Mutating a nanobody against a Trichinellida globin

The target is a globin domain-containing protein from Trichinellida.

Target sequence: MSILKEHLEKIPINATNGGLFYKTFFTVAPPEYSKFFGMDKINPADVPGMTKFQLLGQDFLKQINKFVDCASNEDAFKKEIQQFVTNHKNYNVGPSELEKAEPAFMTFLESMTGVTPEQKTAWHGFFTKFMQAVTAC

Starting nanobody, numbered sequentially along the chain: QVQLQESGGGLVQPGGSLRLSCAASGSLSSYDFFGWYRQAPGKQRELVAAISSLGSTAYADSVKGRFTISRDNAKNTVYLQMNSLKPEDTAVYYCTASSLRSLREYWGQGTQVTVSS

Backbone model:
């Protein structure tokens, strides 16, 4: 079991943790992202109670677990990334937007479980491979 | 840009059923989140049911077990099956669609549901 998978197993995939992820996202992300959601005045403290972000955050956690599950199989990983990019091309989510998700996710992991230096290195390696695969699409 | 059109509202007796439909002019695969909201006179809109692009669902406590949200990507339509209707379910029902990066949520014009005792 990879260090990434062991880390993720400490975070149940559910609506509560999904909402907490997006609370962190709106706390650390550039203000223009709130504008893109049509929520110029979103208060991050309110986000965990919002069903939209509970469900979208739960889906985010499901998706990152899926990527980690296939990270050791290069062909499966690239295929999963390709499908993800295809499914999200109409959302105007490109490499620069995805790049900003890493700091938010790492902050979320730190708040939920803490992050060891070894885990931090492993996650950075994962996001580097992820972004390389997204860019190649 | 998507246009959303609700249908299926009407007058029904308590205990009855209605199925609301929300037809989208564009592909549902373009959106992450679909919701049914309702607004009774003098009240704020409240979320009734939601479904994500991956099929995760949520329901207001007041409708849990009675209402079911679903989607049909082939028909570009989101549904709300409403069973065991009560007078307190009387409201205008709106469907919504949004994406993670959308600057706005898209909303339908609404369909009236009236449950008269």
């Amino acid at each position: 079991m990879s260090i990434l998978k062991e880390h993720l197993e400490k975070i149940p995939i559910n609506a509560t943790n999904g909402g907490l992820f997006y609370k962190t996202f709106f706390t650390v992300a550039p203000p223009e992202y709130s504008k893109f959601f049509g929520m110029d005045k979103i208060n991050p403290a309110d986000v965990p109670g919002m069903t939209k972000f509970q469900l979208l955050g739960q889906d985010f956690l499901k998706q990152i677990n899926k990527f980690v599950d296939c990270a050791s199989n290069e062909d499966a990983f690239k295929k999963e990334i390709q499908q993800f990019v295809t499914n999200h091309k109409n959302y105007n989510v490109g490499p620069s937007e995805l790049e900003k998700a890493e700091p938010a996710f790492m902050t979320f992991l730190e708040s939920m479980t803490g992050v060891t230096p070894e885990q931090k290195t492993a996650w950075h390696g994962f996001f580097t491979k992820f972004m390389q695969a997204v860019t190649a699409c | 840009q998507v246009q959303l059109q609700e249908s299926g509202g009407g007058l029904v007796q308590p205990g009855g059923s209605l199925r609301l439909s929300c037809a989208a002019s564009g592909s549902l695969s373009s959106y992450d989140f679909f919701g049914w909201y309702r607004q009774a006179p003098g009240k704020q809109r409240e979320l009734v049911a939601a479904i994500s692009s991956l099929g995760s669902t949520a329901y207001a406590d007041s409708v849990k077990g009675r209402f079911t949200i679903s989607r049909d990507n082939a028909k570009n339509t989101v549904y709300l099956q409403m069973n065991s209707l009560k007078p307190e379910d009387t409201a205008v029902y709106y469907c919504t669609a949004s994406s993670l990066r959308s600057l706005r949520e898209y909303w339908g014009q609404g369909t009236q549901v009236t449950v008269s005792s």

All structures here are models, and every effect on binding is a computed judgment of the modelled interface, not a measurement.

1. L54W, in CDR2, is expected to reduce affinity. The nanobody's Leu54 rests against target Asp59. Tryptophan keeps that contact and extends to the target's Gln63, Phe84 and His88, while Leu100 in CDR3 picks up target Phe53. The added contacts do not explain the decline, though the bulky ring may fit poorly here. The starting design remains the parent sequence.

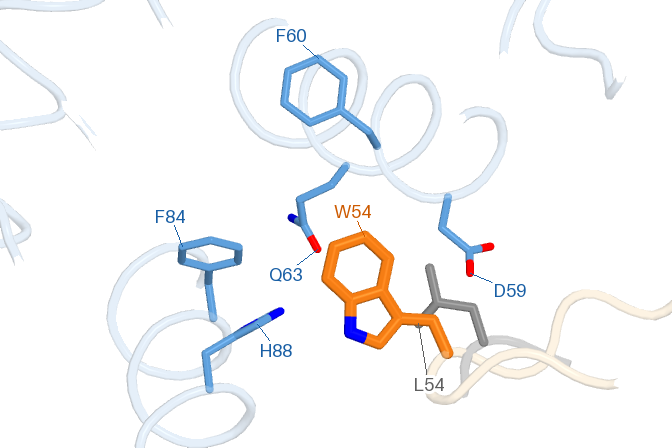
L54W near target Asp59, Gln63, Phe84 and His88, with the old side chain gray, the new one orange and target residues blue. In every panel, a dashed line is a polar contact in that particular model; the discussion ignores those that don't recur across predictions.

2. The CDR3 mutant R101M/E105W is predicted to bind far worse. In the parent, Arg101 lies against target Asn92 and hydrogen bonds to its backbone, while Glu105 has no consistent partner. Two charged side chains become hydrophobic, and the mutant cannot be placed reliably on the target. Either mutation could be responsible, and both are dropped.

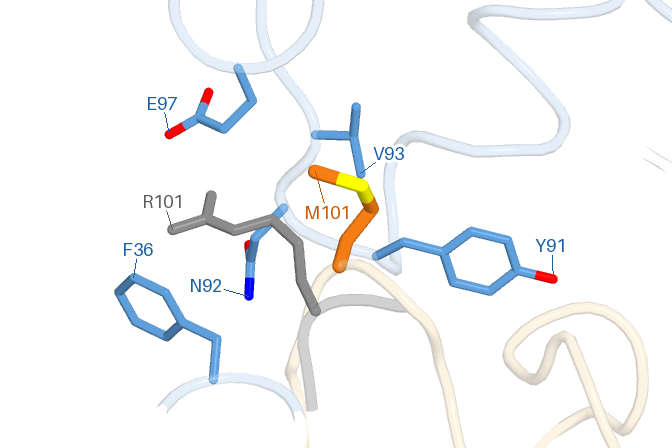
R101M laid onto the earlier design's pose, near target Tyr91, Asn92 and Val93.

3. R101F leaves predicted affinity about unchanged. Phenylalanine trades the Asn92 contacts for nonpolar ones with target Phe84 and Val93. CDR1 rearranges too: Asp32 gains a hydrogen bond to target His88 but loses packing against Leu56 and Tyr91. Arginine therefore seems dispensable here, so its loss alone probably does not account for mutant 2. The parent is kept.

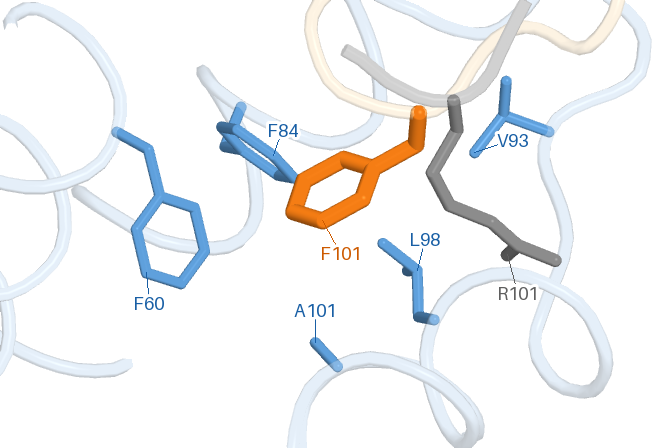
R101F near target Phe60, Phe84 and Val93, with the old binder laid onto the new pose.

4. S30L with L103W is computed to be roughly neutral. In CDR1, Ser30 only grazes target Asn90 and Tyr91, whereas leucine settles against Asn90. In CDR3, Leu103 forms a backbone hydrogen bond with target Gly38, which gives way to packing by tryptophan. The extra hydrophobic bulk brings no evident net benefit, and neither mutation is retained.

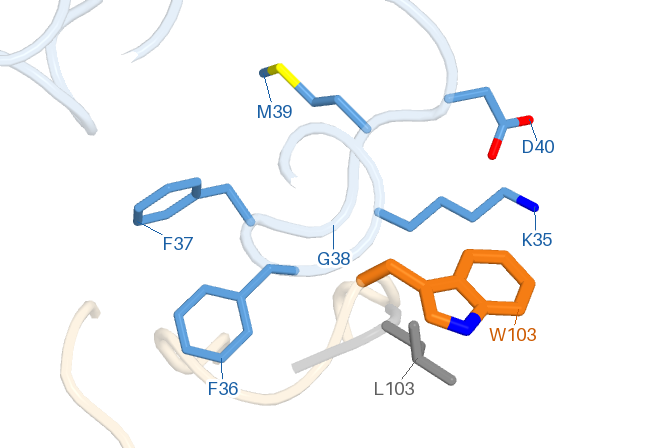
L103W beside target Phe37, Gly38 and Met39.

5. S52T with L100K is expected to enhance affinity. In CDR2, Thr52 preserves the serine's hydrogen bond to target Asp59 and adds packing against Leu55 and Asp59, as suits a hydroxyl with an extra methyl beside it. In CDR3, Leu100 touches target Tyr22 and Phe37, but lysine finds no stable partner. Leu103 now meets Phe37, and Tyr31 loses its backbone hydrogen bond to target Tyr91. Threonine offers the simpler explanation, although neither mutation is tested alone. This mutant becomes the parent sequence.

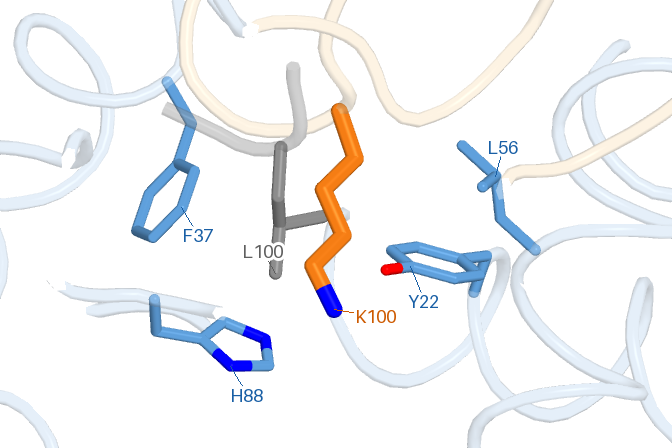
L100K among target Tyr22, Phe37, Leu56 and His88.

6. With L103F, predicted binding stays much the same. The parent's Leu103 contacts target Phe37, and phenylalanine reaches further into an aromatic cluster, adding Tyr22, Phe25, Phe26 and Phe53. The chemistry looks well matched, and the contacts do not show why it brings no gain. Leucine stays.

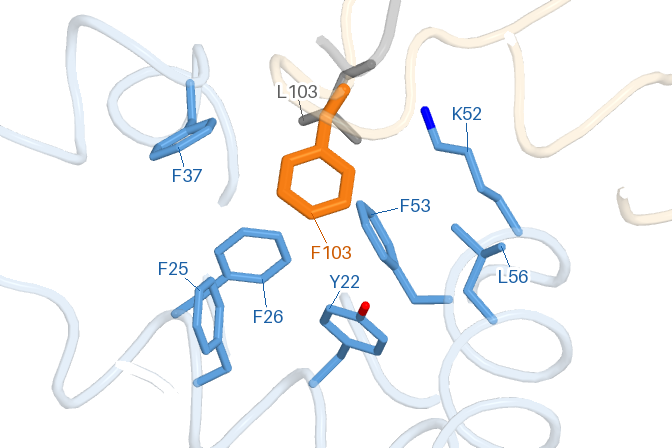
L103F with target Tyr22, Phe25, Phe26, Phe37 and Phe53.

7. The S30R mutant is a better predicted binder. Ser30 only brushes target Asn90, and arginine does no more with Tyr91. The gains lie elsewhere: Phe33 meets target Thr51, the Ser99 backbone hydrogen bonds to target Lys52, and Lys100 hydrogen bonds to target His88, while Leu103 leaves Phe37. Arginine may act indirectly by changing how the loops sit. S30R joins S52T and L100K in the parent sequence.

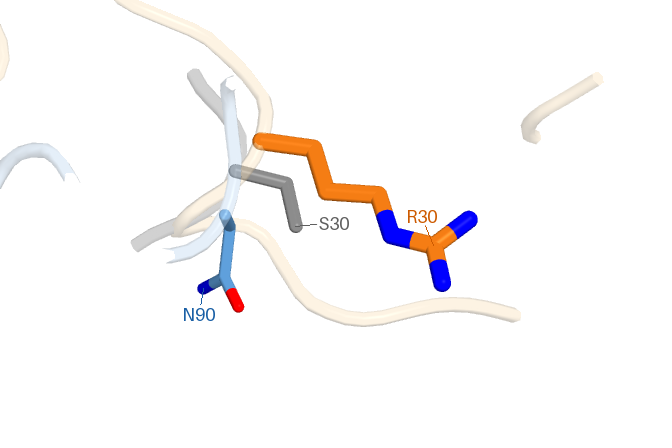
S30R near target Asn90.

8. F33K with A58Q is computed to be strongly unfavorable. Phe33 in CDR1 lies against target Thr51 and Lys52, and Ala58 in CDR2 against target Leu55. The mutant has no dependable binding geometry. A lysine might be repelled by Lys52, and glutamine might crowd Leu55, but the effects cannot be separated. The parent is unchanged.

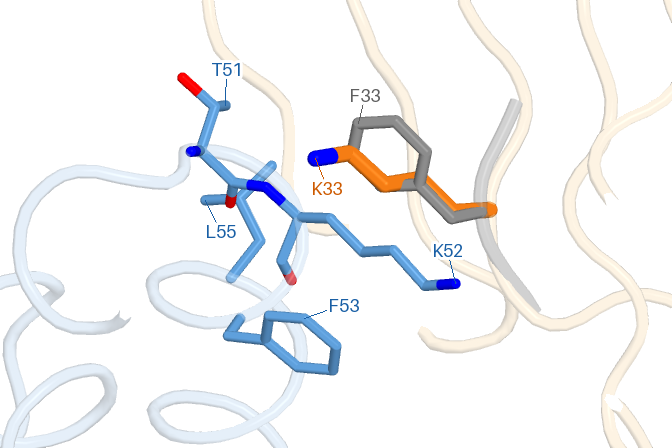
F33K laid onto the earlier design's pose, beside target Thr51, Lys52 and Leu55.

9. Y31D with F33S, both in CDR1, is expected to reduce affinity sharply. The parent's Tyr31 makes only glancing contact with target Tyr91, while Phe33 covers Thr51 and Lys52. With both rings gone, no convincing complex emerges. Serine probably cannot supply the broad surface of phenylalanine, though Asp31 may also contribute. Both mutations are discarded.

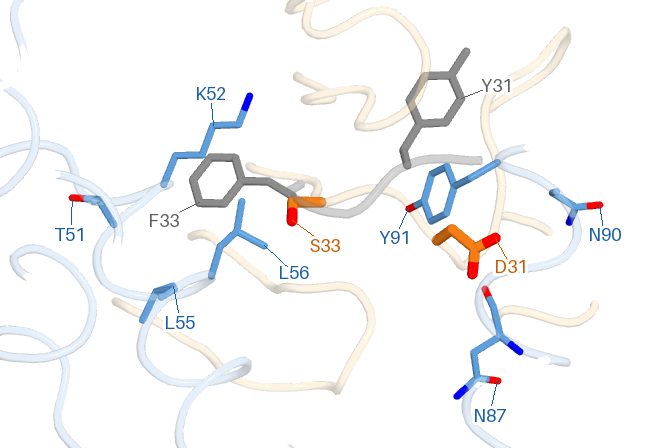
F33S and Y31D laid onto the earlier design's pose, near target Thr51, Lys52, Asn90 and Tyr91.

10. F33T with L103Y gives a much poorer predicted binder. Threonine removes the ring from target Thr51 and Lys52, and tyrosine brings a hydroxyl to where Leu103 now nestles against target Met39, Ile42 and Phe53. The docking is too uncertain to assign new contacts. Phe33 is the common loss in mutants 8 to 10, which suggests it matters, although each carries another mutation. The parent stands.

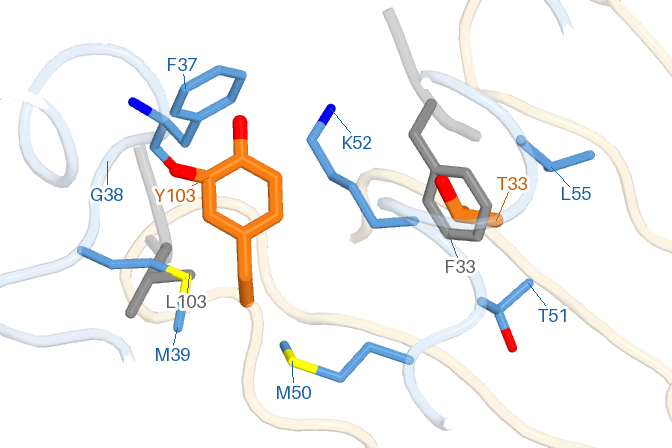
L103Y and F33T near target Phe37, Met39, Thr51 and Lys52.

11. T57I, in CDR2, has little effect on predicted affinity. Threonine and isoleucine alike only skim target Leu55, so the more hydrophobic side chain apparently has little to bury. Thr57 is kept.

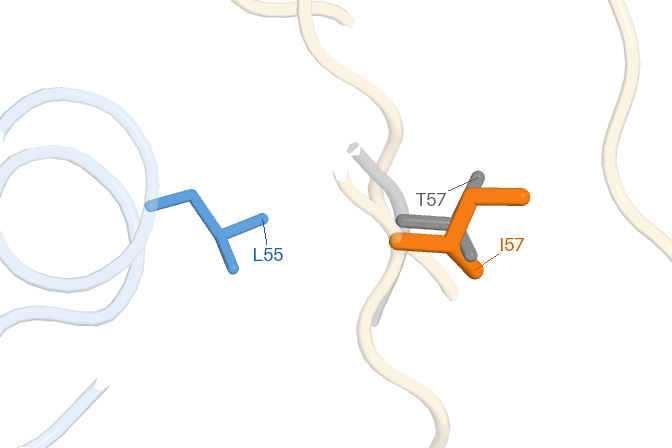
T57I near target Leu55.

12. The T52I/T57L mutant is predicted to bind much worse, and its placement on the target is unreliable. The parent's Thr52 touches target Leu55 and hydrogen bonds to Asp59, a bond the isoleucine side chain cannot make. Position 57 is marginal to the interface and accepts isoleucine, so T52I is the likelier cause, though leucine at 57 is not tested alone. Neither is carried forward.

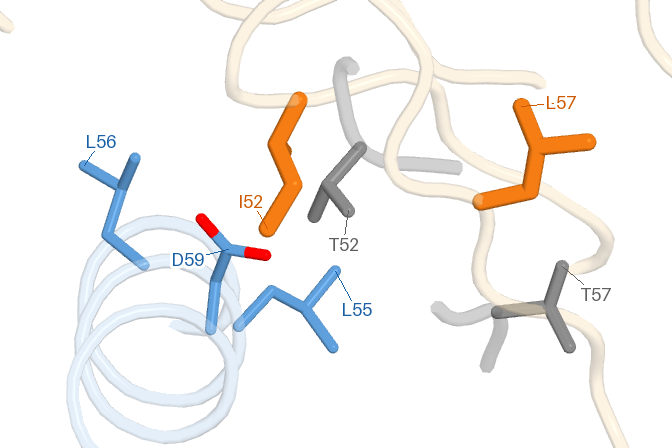
T52I and T57L near target Leu55, Leu56 and Asp59.

13. D32W, in CDR1, is computed to be unfavorable. Asp32 hydrogen bonds to target Tyr91, whereas tryptophan leans on Leu56 and His88. Also lost are the Phe33 contact with target Thr51 and the hydrogen bonds from Ser99 to Lys52 and from Lys100 to His88. The large ring seems to disturb more than it adds, and aspartate stays.

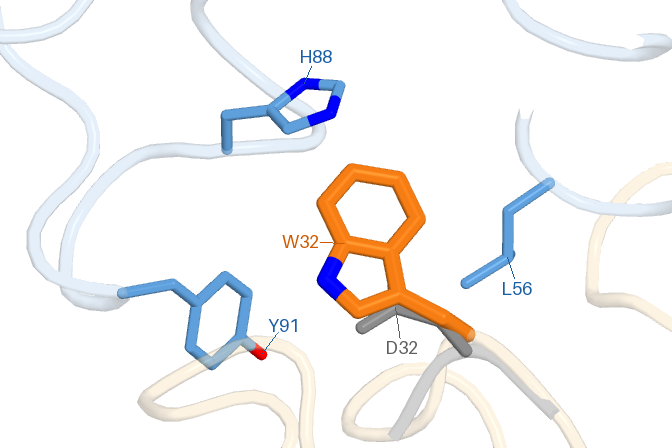
D32W with target Leu56, His88 and Tyr91.

14. T52P is expected to reduce affinity greatly. Proline has no hydroxyl to offer target Asp59 and may also distort the CDR2 backbone next to target Leu55. The mutant has no credible docked structure. This single mutation shows that position 52 is sensitive, and the parent keeps threonine.

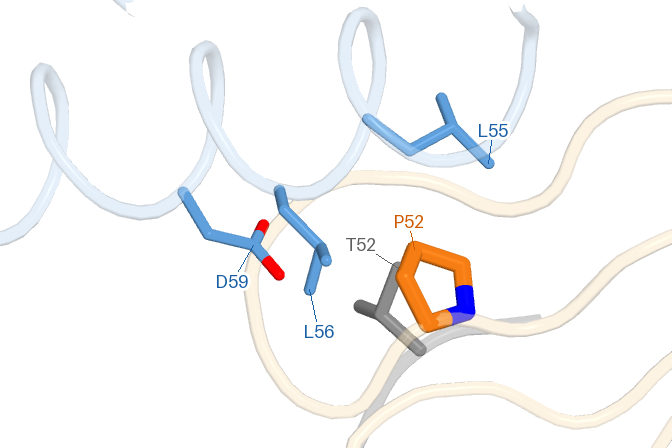
T52P laid onto the earlier design's pose, near target Leu55, Leu56 and Asp59.

15. R30Y with T52P is also a far poorer predicted binder. Tyrosine replaces an arginine at the fringe of target Tyr91, proline again removes the hydroxyl facing Asp59, and the binding mode is unresolved. Since T52P alone does similar damage, all that can be said of Tyr30 is that it does not compensate. Both are set aside.

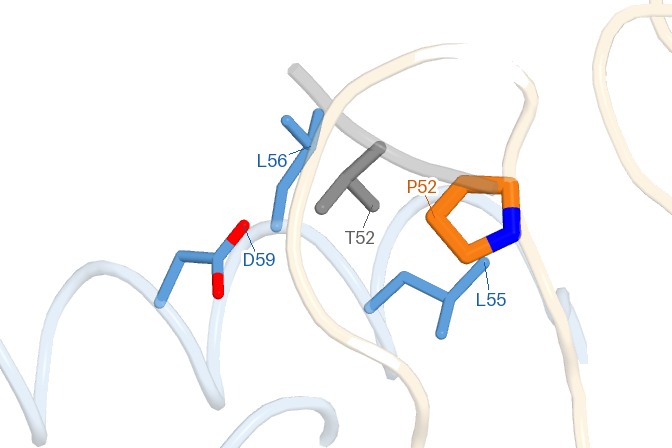
T52P beside target Leu55, Leu56 and Asp59.

16. S56H, in CDR2, is computed to be highly unfavorable. Ser56 hydrogen bonds to both target Asp59 and Lys62. Histidine touches these and Gln58 but keeps only the bond to Asp59. Arg30, Asp32 and Thr52 gain some packing, yet Phe33 leaves target Thr51, and the hydrogen bonds from Asp32 to Tyr91 and from Ser99 to Lys52 disappear. A small hydroxyl seems to fit between the charges where a ring shifts the wider interface. Serine is retained.

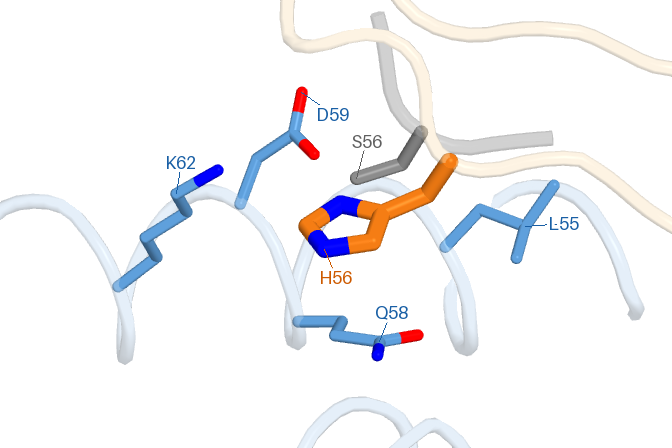
S56H with target Gln58, Asp59 and Lys62.

17. The Y31R mutant is predicted to bind worse. Both side chains make only slight contact with target Tyr91, but in CDR3 Lys100 loses its hydrogen bond to target His88 and Arg101 its packing against Tyr91. Tyr31 may help position the neighboring loop, a role that could also bear on mutant 9. The parent is kept.

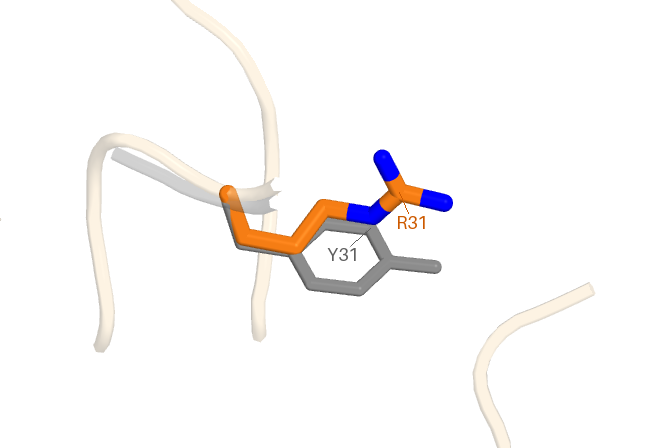
Y31R, with no target residue close enough to be drawn.

The best design is mutant 7, carrying S30R, S52T and L100K. It is predicted to bind far better than the starting nanobody, with moderate confidence in the modelled interface.

Final sequence: QVQLQESGGGLVQPGGSLRLSCAASGSLSRYDFFGWYRQAPGKQRELVAAITSLGSTAYADSVKGRFTISRDNAKNTVYLQMNSLKPEDTAVYYCTASSKRSLREYWGQGTQVTVSS

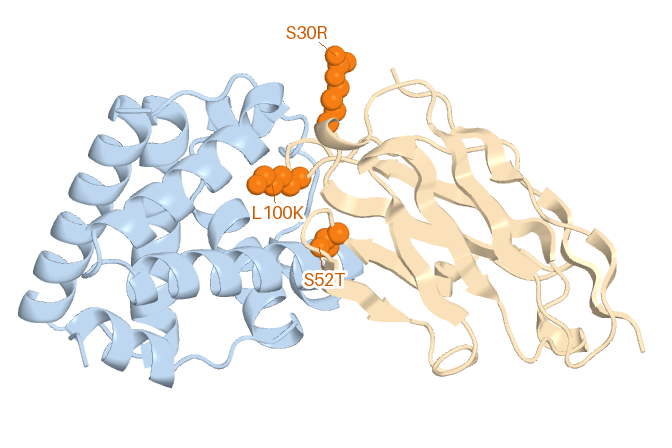
The final complex, with the target pale blue, the nanobody pale orange and side chains that differ from the start as orange spheres.

Against this target, the predictions favor small hydroxyl side chains in CDR2: Thr52 at target Leu55 and Asp59, and Ser56 between Asp59 and Lys62, with Leu54 and Ala58 packing alongside. They favor keeping Phe33 over target Thr51 and Lys52, where framework Leu47 also meets Thr51 and the nanobody's Ser98, Ser99 and Ser102 hydrogen bond to Lys52. Around target His88, Asn90 and Tyr91, the best model uses polar partners, namely Lys100, Ser29 and Asp32, with Arg30 and Tyr31 apparently helping indirectly. Leucine at 103 suffices for the hydrophobic patch of target Met39, Ile42 and Phe53, and positions 57 and 101 tolerate the isoleucine and phenylalanine tried there, respectively.

The predictions disfavor tryptophan at 32 or 54, histidine at 56, arginine at 31 and proline at 52. Less certainly, they also disfavor isoleucine at 52 and polar replacements for Phe33. Larger side chains often touch more of this target without improving predicted affinity, so the safer choice is a modest change that preserves the existing hydrogen bonds.